Sequence variants of a minibinder against UPF0102 protein DVB31_03325

The binder covers two adjoining surfaces of the bacterial UPF0102 protein DVB31_03325: a largely hydrophobic helix near the N terminus, and a polar face rich in arginine and lysine. All structures are modeled, and every effect on binding is a prediction drawn from them, not a measurement.

Target sequence: MPDPSSKLRSDPSAGARIVSSVKALFNWWRPNKSLPVHLERGRLGEDAARTYLGRRGLKFLAANYEGRGGEIDLVFRDGECLVFVEVKARAAGSWTRPAAAVDEAKRRRVSRTALDYLAEIGNPRVKFRFDIVEAMLEGNAVQELRHLPDAFPLHRRYRYV

Starting binder, with three helices: SNPMDGYSEEEKKEFFNEASDYFYDAKETLMNVMDDYEEDPYDEEIIDELKAALKNFKEALKEMRITSEDFISEEVYRLFSDLIDELLDVL

In silico complex, binder last:
């Protein structure tokens, strides 16, 4: 019989167990060798973005920086401004949905990770921004890069923390 | 009938590439939101984001199955789909 009081608060233990099962299924499932195309495109895109931004005068500081619950693909300095870069690799010549801007959850995690980076270097009084670089790939070759500077702000969740 | 019947090999490649990009973006989003949910399971904003990420991943999974039968078997598709539906039911 349903307990009327059970409607006052959801039971997060059921959700947590199912989340663990989804994660286990991701870990168990190993698709065939054709699967890593997205991973290879990601690496190629990051390499191209790093070269591109360096040639445009940004100073490289870090790749694949890991904070307490997120990762930032690339960190640069543009003069006195820190630049946190998300790289999106796309297949060239294909129908594409409008490239989603970095979604809300990703923006939240990148923002938190950027604050971790700033804390690690001593919380300097510096400007910072978040950029997106889109890399269009054909096979193993980067066909085009689009640099979207200042693509999104620090996530609202972290502006007053 | 297979929804991909009637498309050229070039068109099929384009659909697969688009579905693959969508799938991995959706998987990354879902994994990130699930981590946030485990830390704050009562946060209504995170719960709403988790629901959206689950529905989005389910669509991405369907598109990958349509565009590449070798990538996701019916059995794997059903395992994910069933777990996703179960999670949505308790959120």

Variant 1. Binder Glu18 grazes target Trp95 and Arg97, Asp25 forms salt bridges with target Lys88 and Arg90, and Asp36 with target Arg108, Arg109 and Arg112. Together, Glu18Asp, Asp25Glu and Asp36Glu seem not to matter for predicted binding, and the starting design stays. Asp18 gains bonds to target Ser94 and Arg97, but Glu25 shifts to target Lys106, near the like-charged Glu86, and Glu36 keeps only Arg108. Gains and losses may cancel.

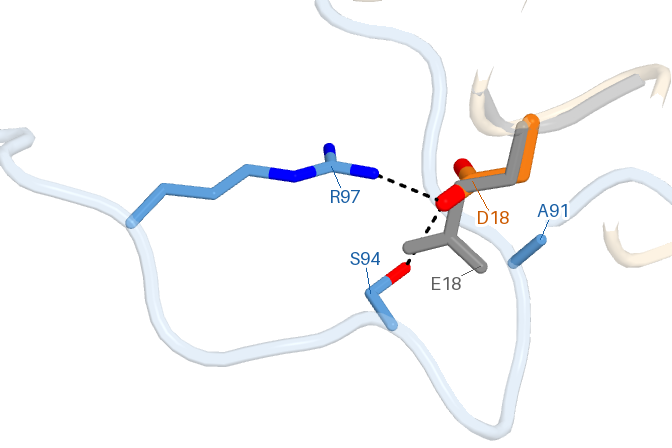
Glu18Asp beside target Ala91, Ser94 and Arg97, with the old side chain overlaid on the new pose in gray, the new one in orange and target residues in blue. These views use one predicted model apiece and draw its polar contacts as dashes; the text goes by what most predictions agree on, which may be fewer bonds.

Variant 2. Binder Thr29 hydrogen-bonds to target Asp103, while Lys51 and Asp89 have no lasting contact. With Thr29Ser, Lys51Pro and Asp89Lys installed, the binder is predicted to be superior, and all three carry forward. Ser29 keeps the hydrogen bond, and the other two remain off the interface. Binder Ile47 now meets target Leu8 and Arg9, suggesting an indirect adjustment that cannot be assigned to one swap.

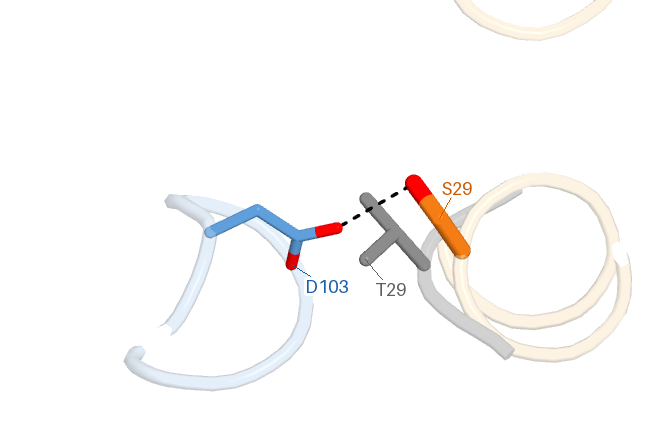
Thr29Ser beside target Asp103.

Variant 3. Gln replaces binder Glu18, which now only brushes target Gly93. Against the best design so far, Glu18Gln wins on predicted affinity and is kept. Gln18 rests against Gly93, and binder Asp21 gains contact with target Ser94. A neutral amide may settle against this surface more easily than a carboxylate, which is costlier to strip of water.

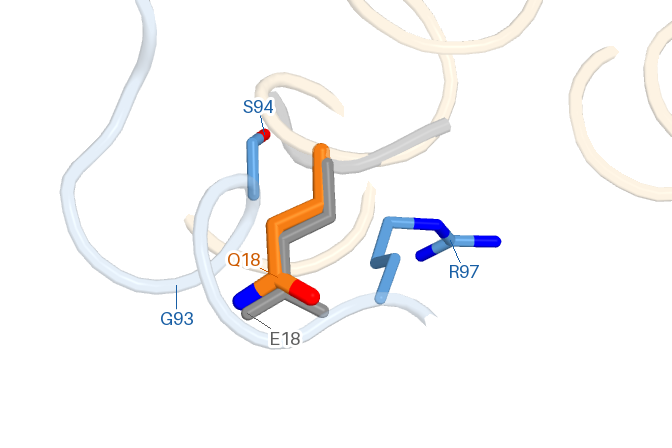
Glu18Gln with target Gly93, Ser94 and Arg97.

Variant 4. Binder Phe23 and Phe71 both touch target Trp29, Phe71 also reaches Leu35, and binder Leu83 lies against target Ser21, Val22 and Leu25. The modeled effect of Phe23Met, Phe71Leu and Leu83Phe is to reduce binding, so they are dropped. Met23 and Phe83 keep their partners, but Leu71 loses Trp29. Weaker aromatic packing around that tryptophan is one possible cause.

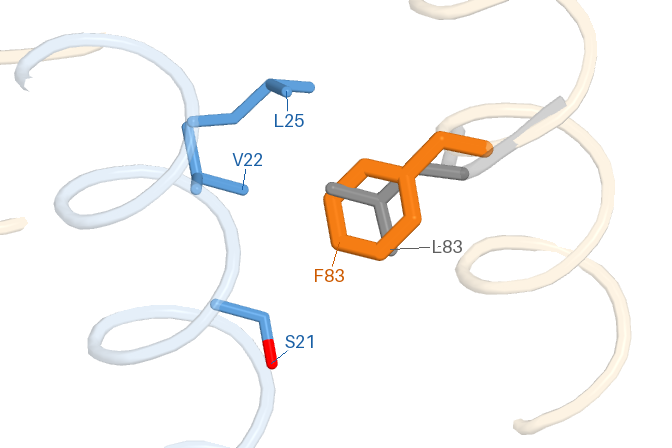
Leu83Phe with target Ser21, Val22 and Leu25.

Variant 5. Binder Pro51 skims target Pro4, Leu79 contacts target Leu25 and Trp28, and Leu87 contacts target Ile18. The combination of Pro51Gln, Leu79Ile and Leu87Phe seems to hurt predicted binding and is set aside. Gln51 has no stable partner, and Ile79 loses Trp28, although Phe87 adds target Gly15 and Val19. The altered shapes may fit the target helix less well despite those additions.

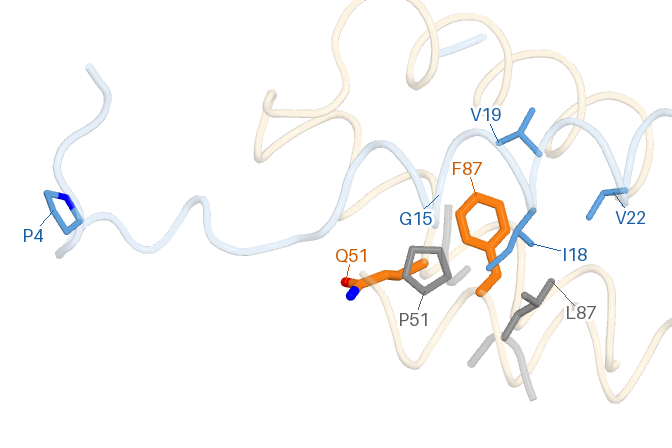
Leu87Phe and Pro51Gln with target Pro4, Gly15, Ile18, Val19 and Val22.

Variant 6. Binder Phe16, in the first helix, lies against target Leu35. With Phe16Tyr installed, the binder is expected to be equivalent, and Phe stays. Tyr16 keeps the same contact, and its hydroxyl apparently adds nothing useful.

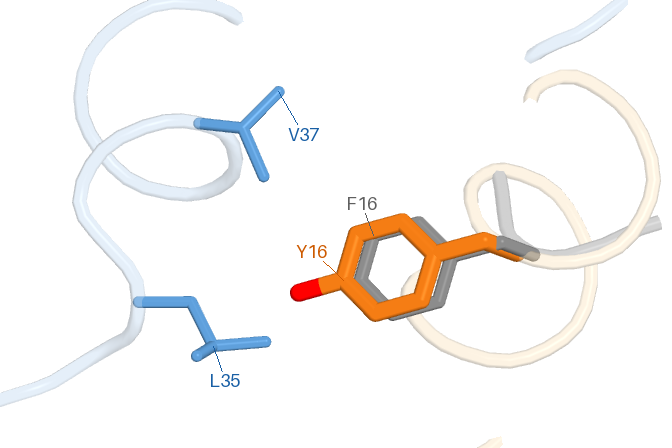
Phe16Tyr near target Leu35 and Val37.

Variant 7. Binder Tyr22 has no persistent target contact in the best design so far. Against that design, Tyr22Lys loses on computed affinity and is discarded. Lys22 also finds no partner, while binder Tyr24 loses its contact with target Ser34 and its hydrogen bond to the Leu35 backbone. Positive charge may be unwelcome near target Arg97, but direct contacts do not explain the result.

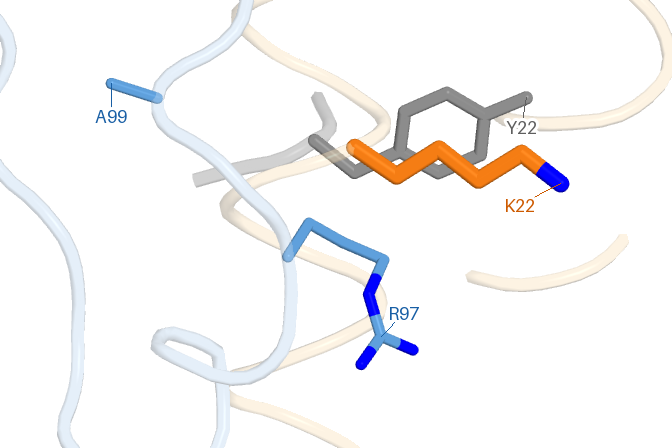
Tyr22Lys near target Arg97 and Ala99.

Variant 8. Leu replaces binder Phe16, the neighbor of target Leu35. Phe16Leu does essentially nothing to predicted binding and is not adopted. Leu16 no longer holds the contact, which, together with the Tyr result, suggests that this position contributes little.

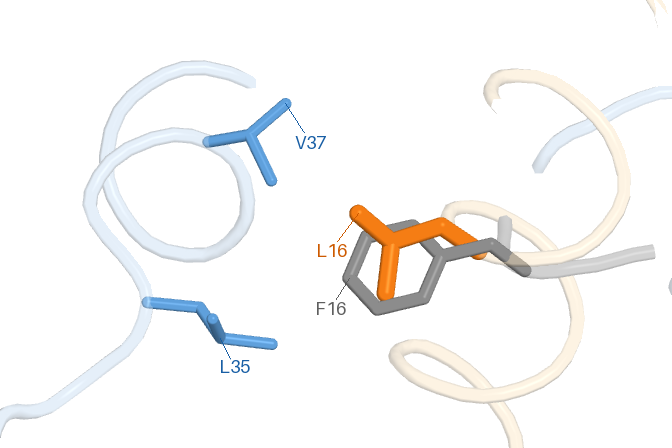
Phe16Leu near target Leu35 and Val37.

Variant 9. Binder Lys55 and Glu86 make no regular contact, and Val90, at the end of the third helix, lightly touches target Lys7 and Ile18. Together, Lys55Glu, Glu86Leu and Val90Leu seem to help predicted binding, and all carry forward. Leu90 nestles against target Lys7, Leu8 and Ala14 and forms a backbone hydrogen bond with Lys7. Leu86 grazes target Ile18, and Glu55 stays clear. Elsewhere, binder Gln18 bonds to target Arg97, and Tyr22 meets target Pro98. The longer reach of Leu90 is a plausible contributor, though it is not tested alone.

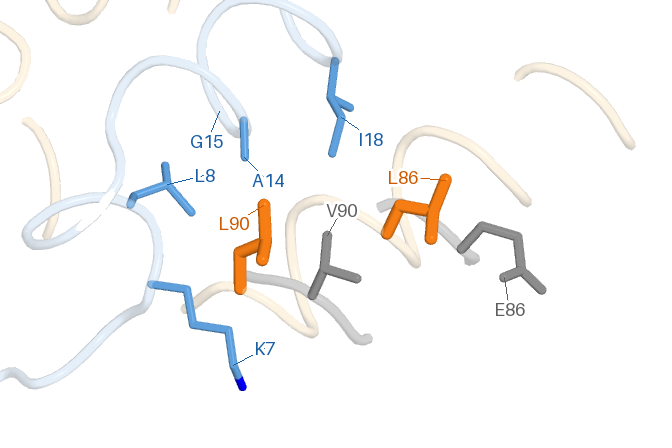
Val90Leu and Glu86Leu with target Lys7, Leu8, Ala14, Gly15 and Ile18.

Variant 10. Binder Glu45, in the second helix, just reaches target Arg156. With Glu45Tyr installed, the binder is predicted to be inferior, so Glu stays. Tyr45 makes equally faint contact. The swap may forfeit longer-range attraction to this basic region without supplying any packing in return.

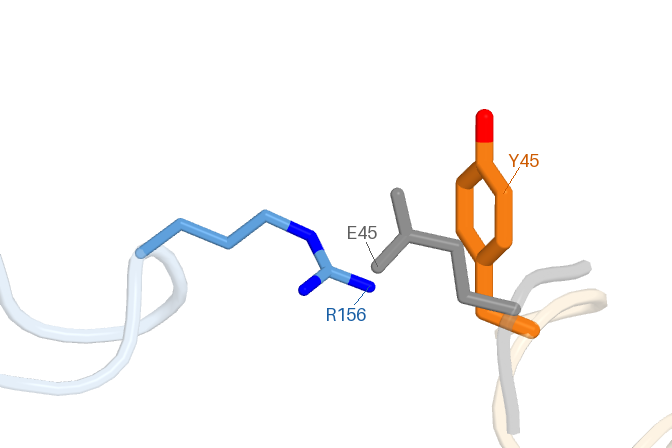
Glu45Tyr near target Arg156.

Variant 11. Binder Phe23 touches target Trp29, Phe80 spans target Leu25, Phe26 and Trp29, and Leu87 meets target Ile18 and Val19. Against the best design so far, the variant with Phe23Trp, Phe80Leu and Leu87Met loses heavily on predicted affinity and is dropped. Trp23 keeps Trp29, but Leu80 loses Leu25, and Met87 trades its partners for target Val22. The hydrophobic fit probably loosens, with each swap's share unresolved.

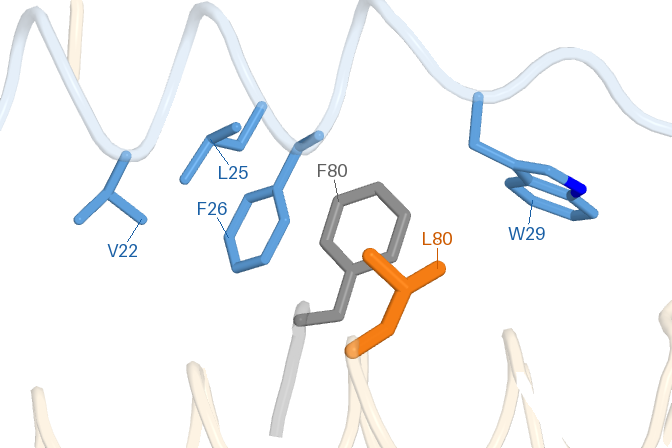
Phe80Leu with target Val22, Leu25, Phe26 and Trp29.

Variant 12. Binder Glu44 sits at the edge of contact with target Arg9. The computed effect of Glu44Trp is to reduce binding, and it is not kept. Trp44 does lie against Arg9, but binder Gln18 loses its bond to target Arg97. As at position 45, negative charge may be worth more here than a large ring.

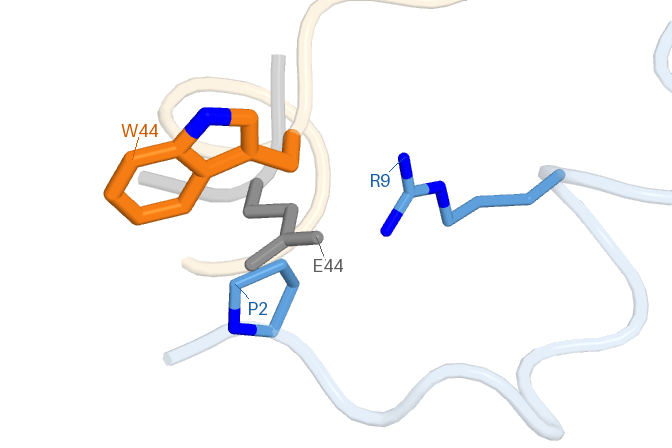
Glu44Trp with target Pro2 and Arg9.

Variant 13. Binder Asp21 forms a salt bridge with target Arg41, touches Arg90, and hydrogen-bonds to Ser94 and the Ala91 backbone. Asp21Glu seems to hurt predicted binding severely, so Asp stays. Glu21 retains only the salt bridge. Since the charge is unchanged, the extra methylene probably pushes the carboxylate out of a closely fitted hydrogen-bond network.

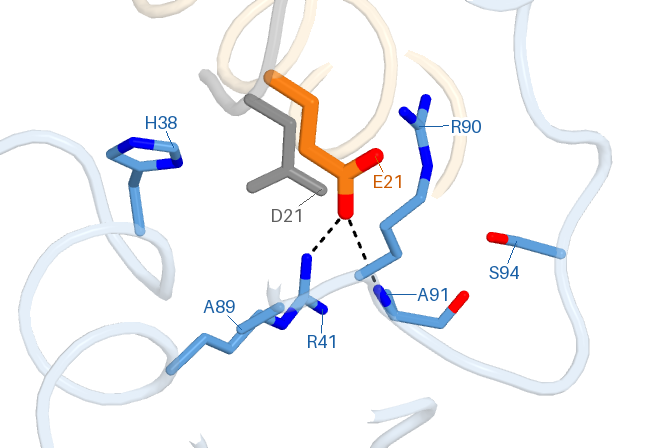
Asp21Glu with target His38, Arg41, Ala89, Arg90, Ala91 and Ser94.

Variant 14. Binder Gln18 touches target Gly93 and bonds to Arg97, Ser29 bonds to target Asp103, and Leu87 contacts target Ile18 and Val19. With Gln18Glu, Ser29Lys and Leu87Phe installed, the binder is expected to be far inferior, and none is retained. Glu18 exchanges its partners for target Ser94, Lys29 touches Asp103 without the hydrogen bond, and Phe87 adds target Leu8. Binder Asp21 also loses its bond to the target Ala91 backbone. Reversing the favorable swap at position 18 probably contributes, but the others may too.

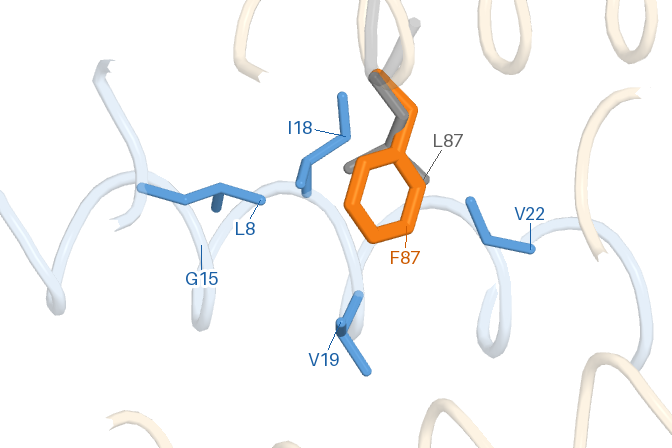
Leu87Phe with target Leu8, Gly15, Ile18, Val19 and Val22.

Variant 15. Binder Tyr22 now lies along target Arg97, Pro98 and Ala99, Tyr42 touches target Pro12, and Glu63 forms a salt bridge with Arg97. Against the best design so far, the variant with Tyr22Trp, Tyr42Leu and Glu63Ser loses by a wide margin on modeled affinity and is discarded. Leu42 keeps Pro12, but Trp22 and Ser63 hold no contact, and binder Gln18 loses Arg97 as well. Release of the target's Arg97 loop is the likely cause.

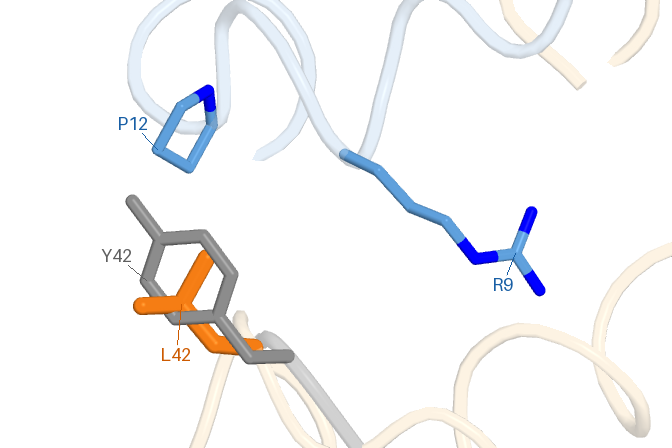
Tyr42Leu with target Arg9 and Pro12.

The best design overall is variant 9, which carries Glu18Gln, Thr29Ser, Lys51Pro, Lys55Glu, Glu86Leu, Asp89Lys and Val90Leu. It is predicted to bind far better than the start, with a confidently modeled interface.

Final binder: SNPMDGYSEEEKKEFFNQASDYFYDAKESLMNVMDDYEEDPYDEEIIDELPAALENFKEALKEMRITSEDFISEEVYRLFSDLIDLLLKLL

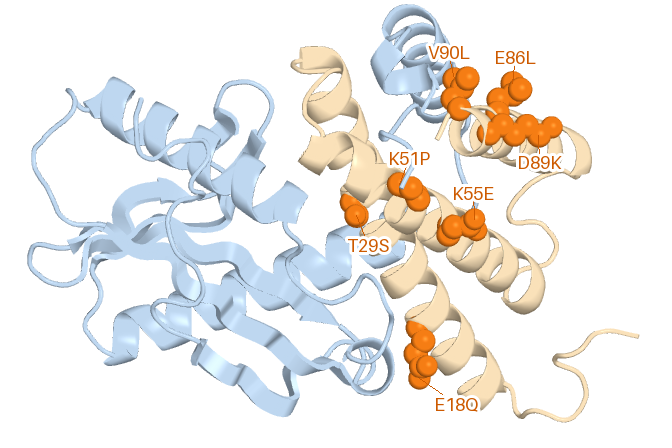
The final complex, with the target in pale blue, the binder in pale orange and side chains that differ from the start as orange spheres.

On the target's polar face, the predictions favor precisely sized side chains. The clearest preferences are Asp over Glu at binder position 21, between target Arg41, Ala91 and Ser94, and Gln over Glu at 18. Binder Tyr22 and Glu63 hold target Arg97, and Ser29 offers a small hydroxyl to target Asp103. Acidic binder residues 25, 35, 36 and 49 pair with target lysines and arginines.

Along the target's hydrophobic helix, the predictions favor keeping binder Phe23, Phe71 and Phe80 around target Trp29, with Leu at 79, 83, 87 and 90, although these positions are tested only in combinations. Binder position 16 tolerates Phe, Tyr or Leu. The models disfavor Lys at 22, aromatic replacements for Glu44 or Glu45, and added bulk that gains a local contact while disturbing the surrounding hydrogen bonds.